The starting design is an 81-residue minibinder of four helices, set against a bacterial (S)-ureidoglycine aminohydrolase cupin domain-containing protein.

Target sequence: MPNDNAARVLHVSVVDAPLEPAPIPAQDIVSGAPEAFVTLLWRNEEGTLFNGVWHCTPGTFYLDHPDETVAFIEGRATVTPEGGEPVELTAGDAGFFPNGTRVLWEVHETVRKAFHNHDPNGRLLAGG

Starting binder: MKLTKEDALEIKREIEELKEDAFSEDEEVRRAAYARMNELYNEVKERLKEEFSPEKVDYFMRFYGPLIFLLRDLIEILRRR

Folding the sequences together gives this model.
């Protein structure tokens, strides 16, 4: 019988995790043909905390970010927050994206990253 | 027009079938699968806006990425009704 409060270490291989297609909407693609994939390791019931693995092939596109702590396992990308300075992230780097930031992603080499996100608004549609 | 649990289950089945194409070695096959997945994503979004706050729907869907994970949670929400 499942126990929501049971102490468990959930885990996934960042390198080998099976991922689901997460196509980037065409209107957000600036150039190239980036192909994105993601899996969630865990999320809370409200959707305000979630984490997992993301994989994306080269291309240039916009993403809107919640608060995201990330570790790059593979690849190289330049990320430019709206109104801010570009930052290059590559394998071995950690980064933090502040909530509410629209970010231009330029993926130069296929990225694989482990992320943990906090979104204070969560996914709550309504009580019910 | 409200999205029912049955509608969500049917869309989930279609996404699962499209997944094989999304991993195809043929770029044109992959592109067609992505386009269809995006169409389904938008259909779910617009139908949810008929029942829920448009602002909350936009926020809910923006961060999910893969539609399959969104549908899993949505089916649970609709089941609890």
């Amino acid at each position: 019988m499942p126990n929501d409060n049971a102490a468990r270490v959930l885990h996934v291989s960042v390198v080998d995790a099976p991922l689901e297609p997460a196509p980037i909407p065409a209107q957000d693609i600036v150039s190239g043909a980036p192909e994105a994939f993601v899996t969630l390791l865990w999320r809370n019931e409200e959707g305000t905390l979630f984490n997992g693995v993301w994989h994306c092939t080269p291309g240039t596109f916009y993403l809107d970010h919640p608060d995201e702590t990330v570790a790059f396992i593979e690849g190289r990308a330049t990320v430019t927050p709206e109104g801010g300075e570009p930052v290059e992230l590559t394998a071995g780097d950690a980064g933090f994206f502040p909530n509410g930031t629209r970010v231009l992603w330029e993926v130069h080499e296929t990225v694989r990253k482990a992320f943990h996100n906090h979104d204070p608004n969560g996914r709550l549609l309504a009580g019910g | 027009m409200k999205l029912t649990k049955e509608d969500a289950l049917e869309i989930k089945r279609e996404i699962e079938e499209l997944k094989e194409d999304a991993f195809s070695e043929d770029e044109e096959v992959r592109r067609a699968a992505y386009a269809r997945m995006n169409e389904l994503y938008n259909e779910v979004k617009e139908r949810l806006k008929e029942e829920f706050s448009p602002e909350k729907v936009d926020y809910f869907m923006r961060f999910y990425g893969p539609l399959i994970f969104l549908l899993r949670d949505l089916i649970e929400i609709l089941r609890r009704r």

Nothing here comes from a binding experiment; every structure and outcome is predicted.

Binder helices 1 and 2 cover the target loop around P21 and P23, with salt bridges to target E20 and E35. Helix 3 lies against target D64 to P66 and D119 to L125, while helix 4 reaches target L40 and R43. Below, residues belong to the binder unless marked as the target's. Each variant is made from and compared with the parent sequence, the best design so far.

Will the target be bound less tightly after R30H, Y34V and F69T?

Prediction: Yes, far less tightly. In the parent, R30 and Y34 of helix 2 meet target E35, Y34 also touches target P23, and F69 rests on target E20 and L40. Shorter side chains may give up these contacts, but the variant cannot be placed reliably.

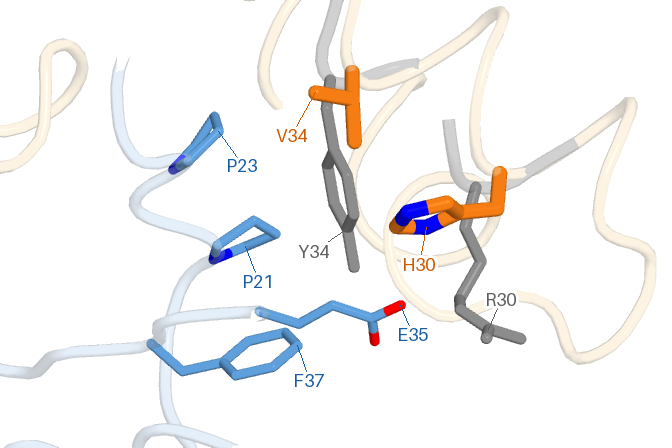
Y34V and R30H overlaid on the parent's pose, old side chains gray and new orange, with target P21, P23, E35 and F37 in blue. Each close-up shows one of several predicted models, with close polar atoms joined by dashes; the description keeps to bonds found in a majority of the models.

Up, down, or flat: binding after K56L?

Prediction: Down. K56 in helix 3 only grazes target L124 and L125, and the variant's position is uncertain, so the contacts do not explain the loss.

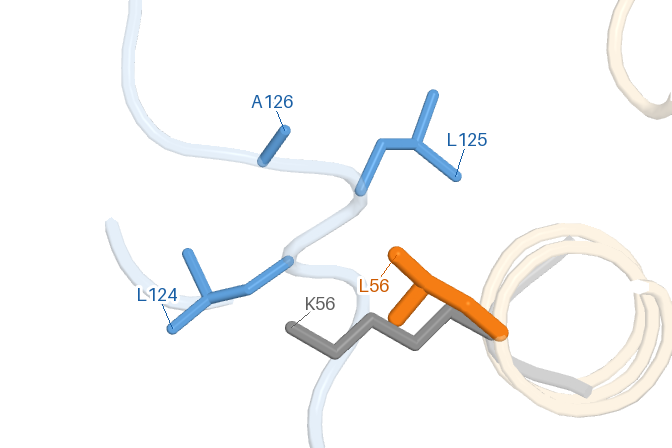
K56L overlaid on the parent's pose, with target L124, L125 and A126.

How does the binder with R30H and F63L compare with the parent sequence?

Prediction: It probably underperforms by a wide margin. R30 forms a salt bridge with target E35, which a mostly neutral histidine is unlikely to sustain. F63 sits against target D64, H65, P66 and D119. No dependable pose emerges, and either swap could be responsible.

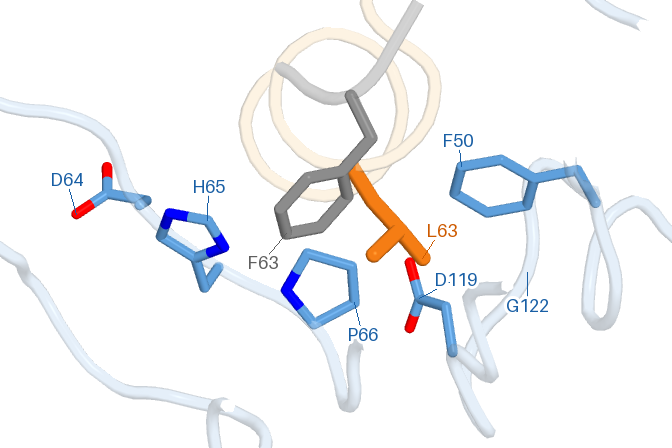
F63L overlaid on the parent's pose, with target D64, H65, P66 and D119.

Is the F23M, M37V and N38F variant a tighter or a looser binder than its parent?

Prediction: Looser. F23 covers target P21 and F37, M37 covers target P21 and P23, and N38 merely brushes the same loop. The swaps may spoil the fit around these prolines, though the new arrangement is unresolved.

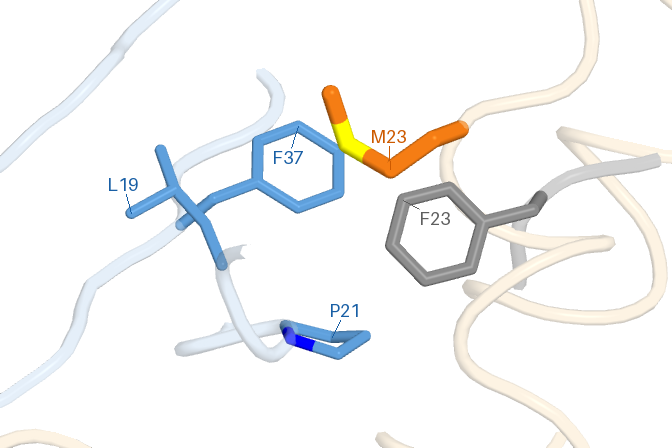
F23M with target L19, P21 and F37.

Will E27A and P66G loosen the hold on the target?

Prediction: Yes, it loosens. E27 has no lasting contact, but P66, in the loop before helix 4, rests on target A22 and V38. Glycine removes the ring and may make that loop too flexible, an inference with no reliable pose behind it.

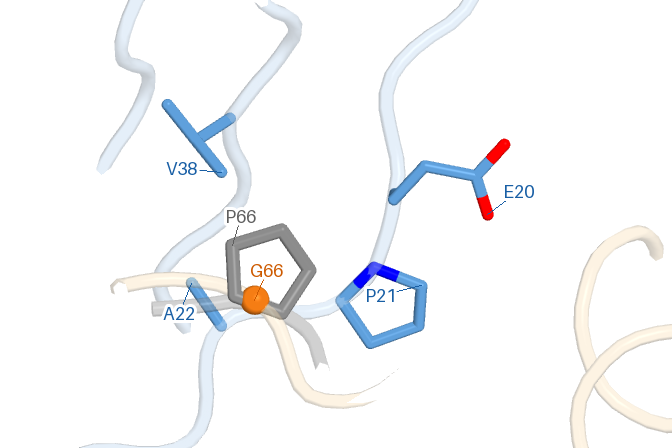
P66G with target E20, P21, A22 and V38.

Does binding go up, go down or stay flat after F23K, F63V and F69W?

Prediction: Down. The phenylalanines touch separate patches, around target F37, P66 and L40 respectively. Added charge, lost bulk or extra bulk could each disturb the packing, and the model gives no clear placement to separate them.

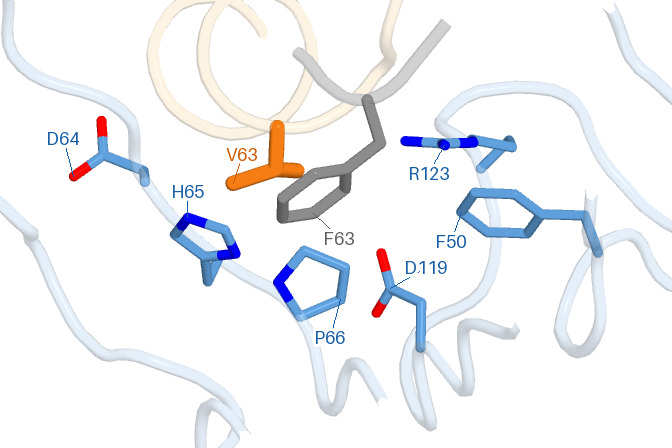
F63V with target D64, H65, P66 and D119.

How do R31H, I68Q and D73H affect the binder relative to its parent?

Prediction: It probably falls far behind. R31 pairs with target E35, I68 touches target E20, and D73 pairs with target R43 and R123. Losing complementary charges is a plausible cause, although the variant's own contacts are uncertain.

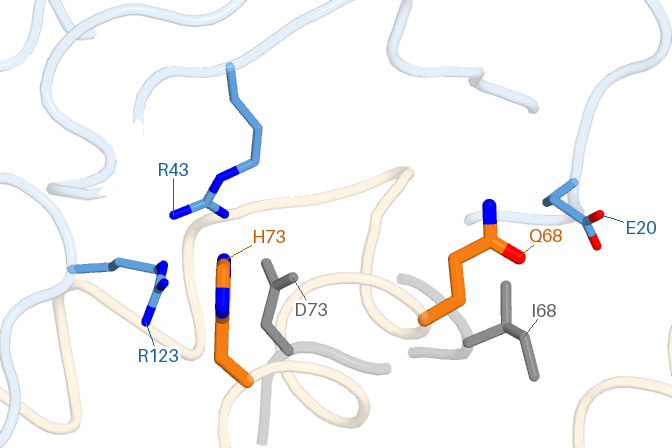
D73H and I68Q overlaid on the parent's pose, with target E20, R43 and R123.

Relative to the parent sequence, is the Y34M and F63I variant tighter or looser?

Prediction: Tighter. Y34 touches target P23 and E35, whereas M34 lies across target P21, P23 and F37, a nonpolar patch that plausibly suits flexible methionine. I63 keeps only target P66 from the phenylalanine's contacts. The binder shifts: N38 and Y64 gain hydrogen bonds to the backbones of target I24 and G47 respectively, while F60 and Y64 leave target R123. Neither swap can be credited alone, and both enter the parent sequence.

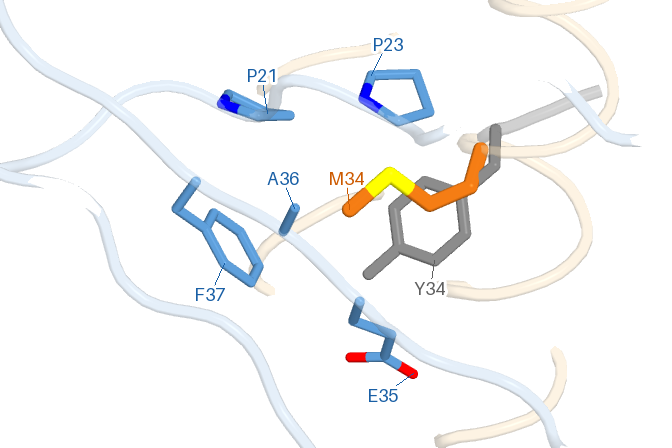
Y34M with target P21, P23, E35 and F37.

Will the target be held less tightly after R62S?

Prediction: Yes, less tightly. R62 in helix 3 leans on the acidic target D64, which serine seems too short to reach. The binder moves, and although P66 gains contact with target V38, F52 loses target L125 and Y64 trades target G47 and G122 for target R43.

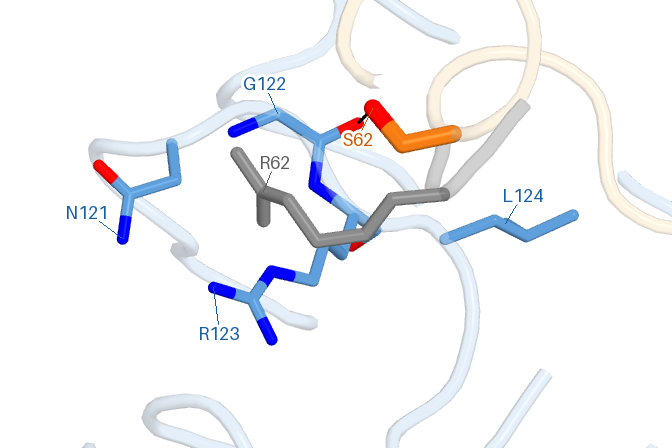
R62S, with the parent overlaid on the new pose and target N121 to L124 drawn.

Up, down, or flat: binding after N38Q and Y59I?

Prediction: Down. N38 hydrogen bonds to the backbone of target I24, and Y59 to target D119. Glutamine may be too long for the first bond, and isoleucine lacks a hydroxyl for the second. Where the variant sits is unclear.

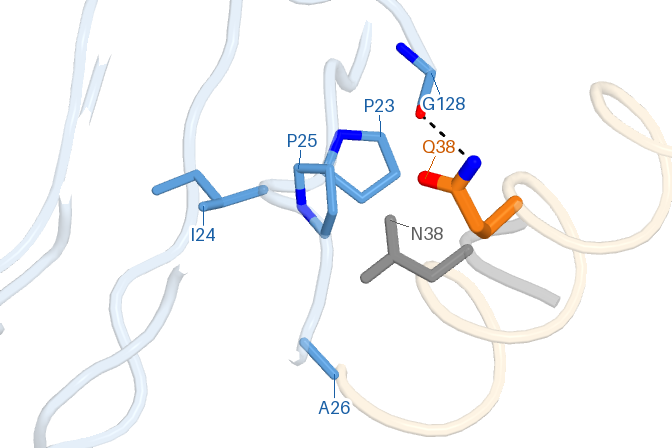
N38Q with target P23, I24, P25 and A26.

How does the R62Q, F69M and I77V variant fare against its parent?

Prediction: It probably does much worse. R62 touches target D64 and F69 touches target L40, while I77 has no regular partner. Losing the arginine may contribute, as with R62S, but without a trustworthy pose the larger drop is unexplained.

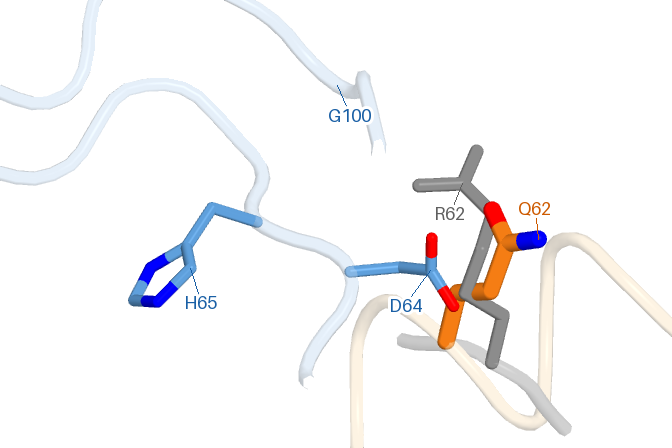
R62Q with target D64, H65 and G100.

Do N38Q, S53E and Y64K make a tighter or a looser binder?

Prediction: Looser. Q38 touches target P25 but lacks asparagine's bond to target I24. K64 stays against target G122, yet loses tyrosine's hydrogen bonds to the target backbone and brings positive charge near target R43, which probably repels it. Position 53 makes no steady contact either way.

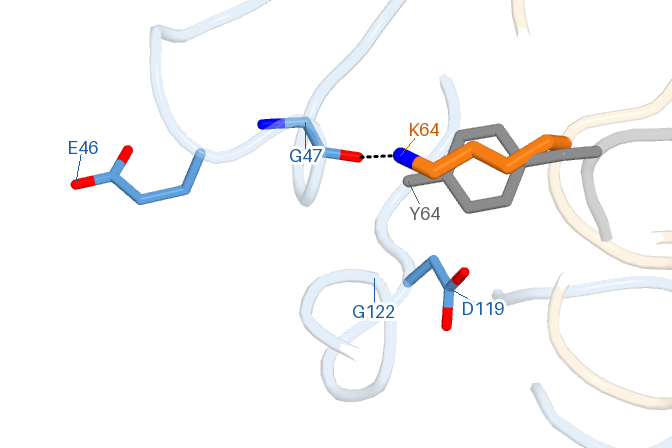
Y64K with target E46, G47, D119 and G122.

Will binding be weaker after N38H, F60S and I77Y?

Prediction: Yes, weaker. H38 also exchanges the bond to target I24 for contact with target P25. As the binder shifts, small S60 meets target L124 where F60 covered target L125, and Y77 newly reaches that leucine. The new contacts may not repay the lost hydrogen bond and aromatic packing.

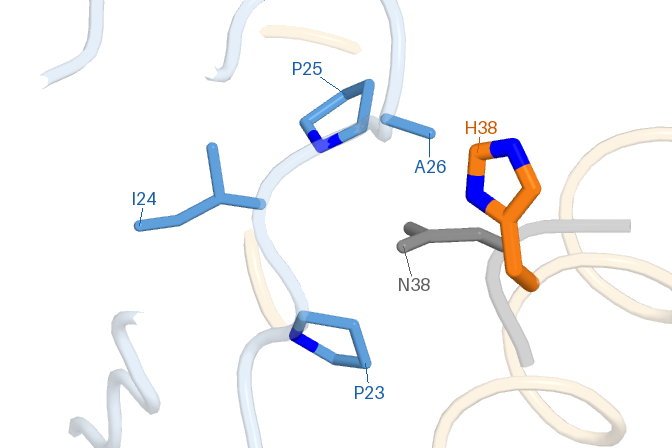
N38H with target P23, I24, P25 and A26.

Is binding up, down or flat after R72F?

Prediction: Up. R72 in helix 4 sits near target R43, like charge against like. F72 makes no lasting contact, so the benefit probably comes from relieved repulsion and the accompanying shift. L67 settles onto target L40 and F50, and F69 onto target E20, although N38, F52 and Y64 lose some packing. R72F joins the parent sequence.

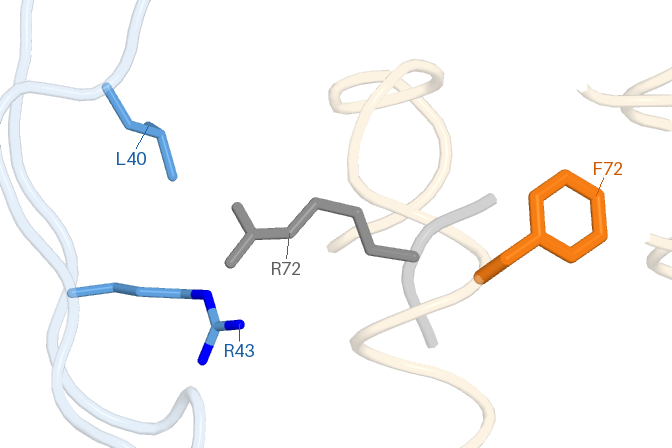
R72F with target L40 and R43.

How does the binder with M37I, Y41R and R81H compare with its parent?

Prediction: It probably outperforms the parent. I37 keeps methionine's contacts with target P21 and P23. R41 touches target P25 as tyrosine does and adds a hydrogen bond to the backbone of target P23. H81 stays on target L125 but loses arginine's bond to its backbone. F23 and N38 gain packing on target L19 and P23 respectively. A closer fit along this loop may explain the gain, and all three swaps carry forward.

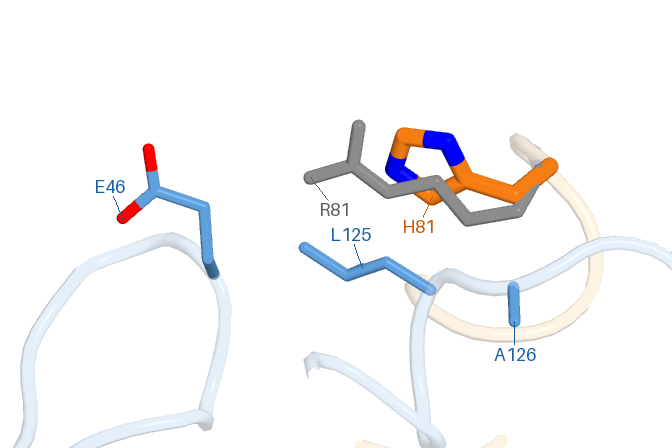
R81H with target E46, L125 and A126.

Relative to the parent sequence, is the F23H, L67F and I75L variant tighter or looser?

Prediction: Tighter. H23 stays on target F37 and replaces packing on target L19 with a hydrogen bond to its backbone. F67 keeps target V38 and F50 and exchanges target L40 for target F115, perhaps filling this hydrophobic patch more fully. Position 75 has no steady contact before or after. Y59 gains a bond to target N99 and L70 meets target F50, while Y64 loses its bond to target G47. The swaps are kept together, their separate shares unknown.

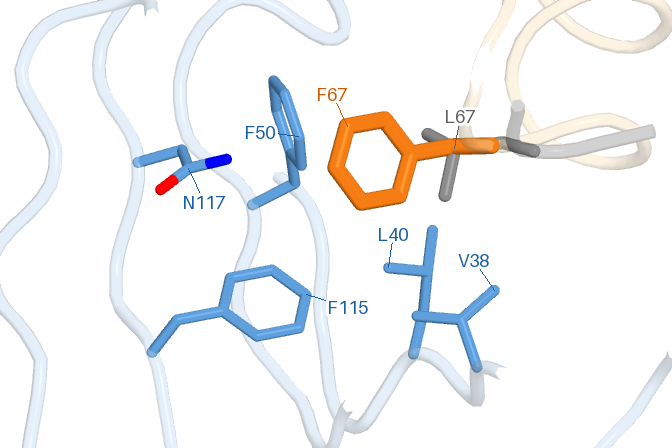
L67F with target V38, L40, F50 and F115.

This variant is the best overall and is predicted to bind far better than the starting design, with a confidently modelled interface. It carries F23H, Y34M, M37I, Y41R, F63I, L67F, R72F, I75L and R81H.

Final binder: MKLTKEDALEIKREIEELKEDAHSEDEEVRRAAMARINELRNEVKERLKEEFSPEKVDYFMRIYGPFIFLLFDLLEILRRH

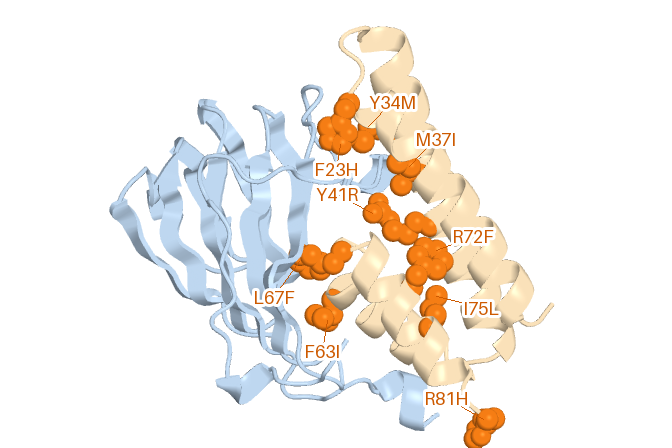
The final complex, target pale blue and binder pale orange, with side chains that differ from the start as orange spheres.

The predictions favor nonpolar cover for target P21 and P23, supplied by A22, M34 and I37, bordered by side chains that hydrogen bond to that loop's backbone: H23, N38 and R41. They also favor hydrophobic residues on the target's strands, with F67 and L70 together covering target V38, L40, F50 and F115. Tyrosines at 59 and 64 bond to target D119, the long R62 reaches target D64, nonpolar I63 meets target P66, and aromatic F52 and F60 cover target L125. Complementary charges complete the interface, with K19, R30 and D73 facing target E20, E35 and R43 respectively.

Single swaps argue against arginine at 72 near target R43, serine at 62 and, for unclear reasons, leucine at 56. Every variant that replaces R30, N38 or F69 is also predicted to bind more weakly, but each includes other swaps, so the case for keeping those residues is less certain.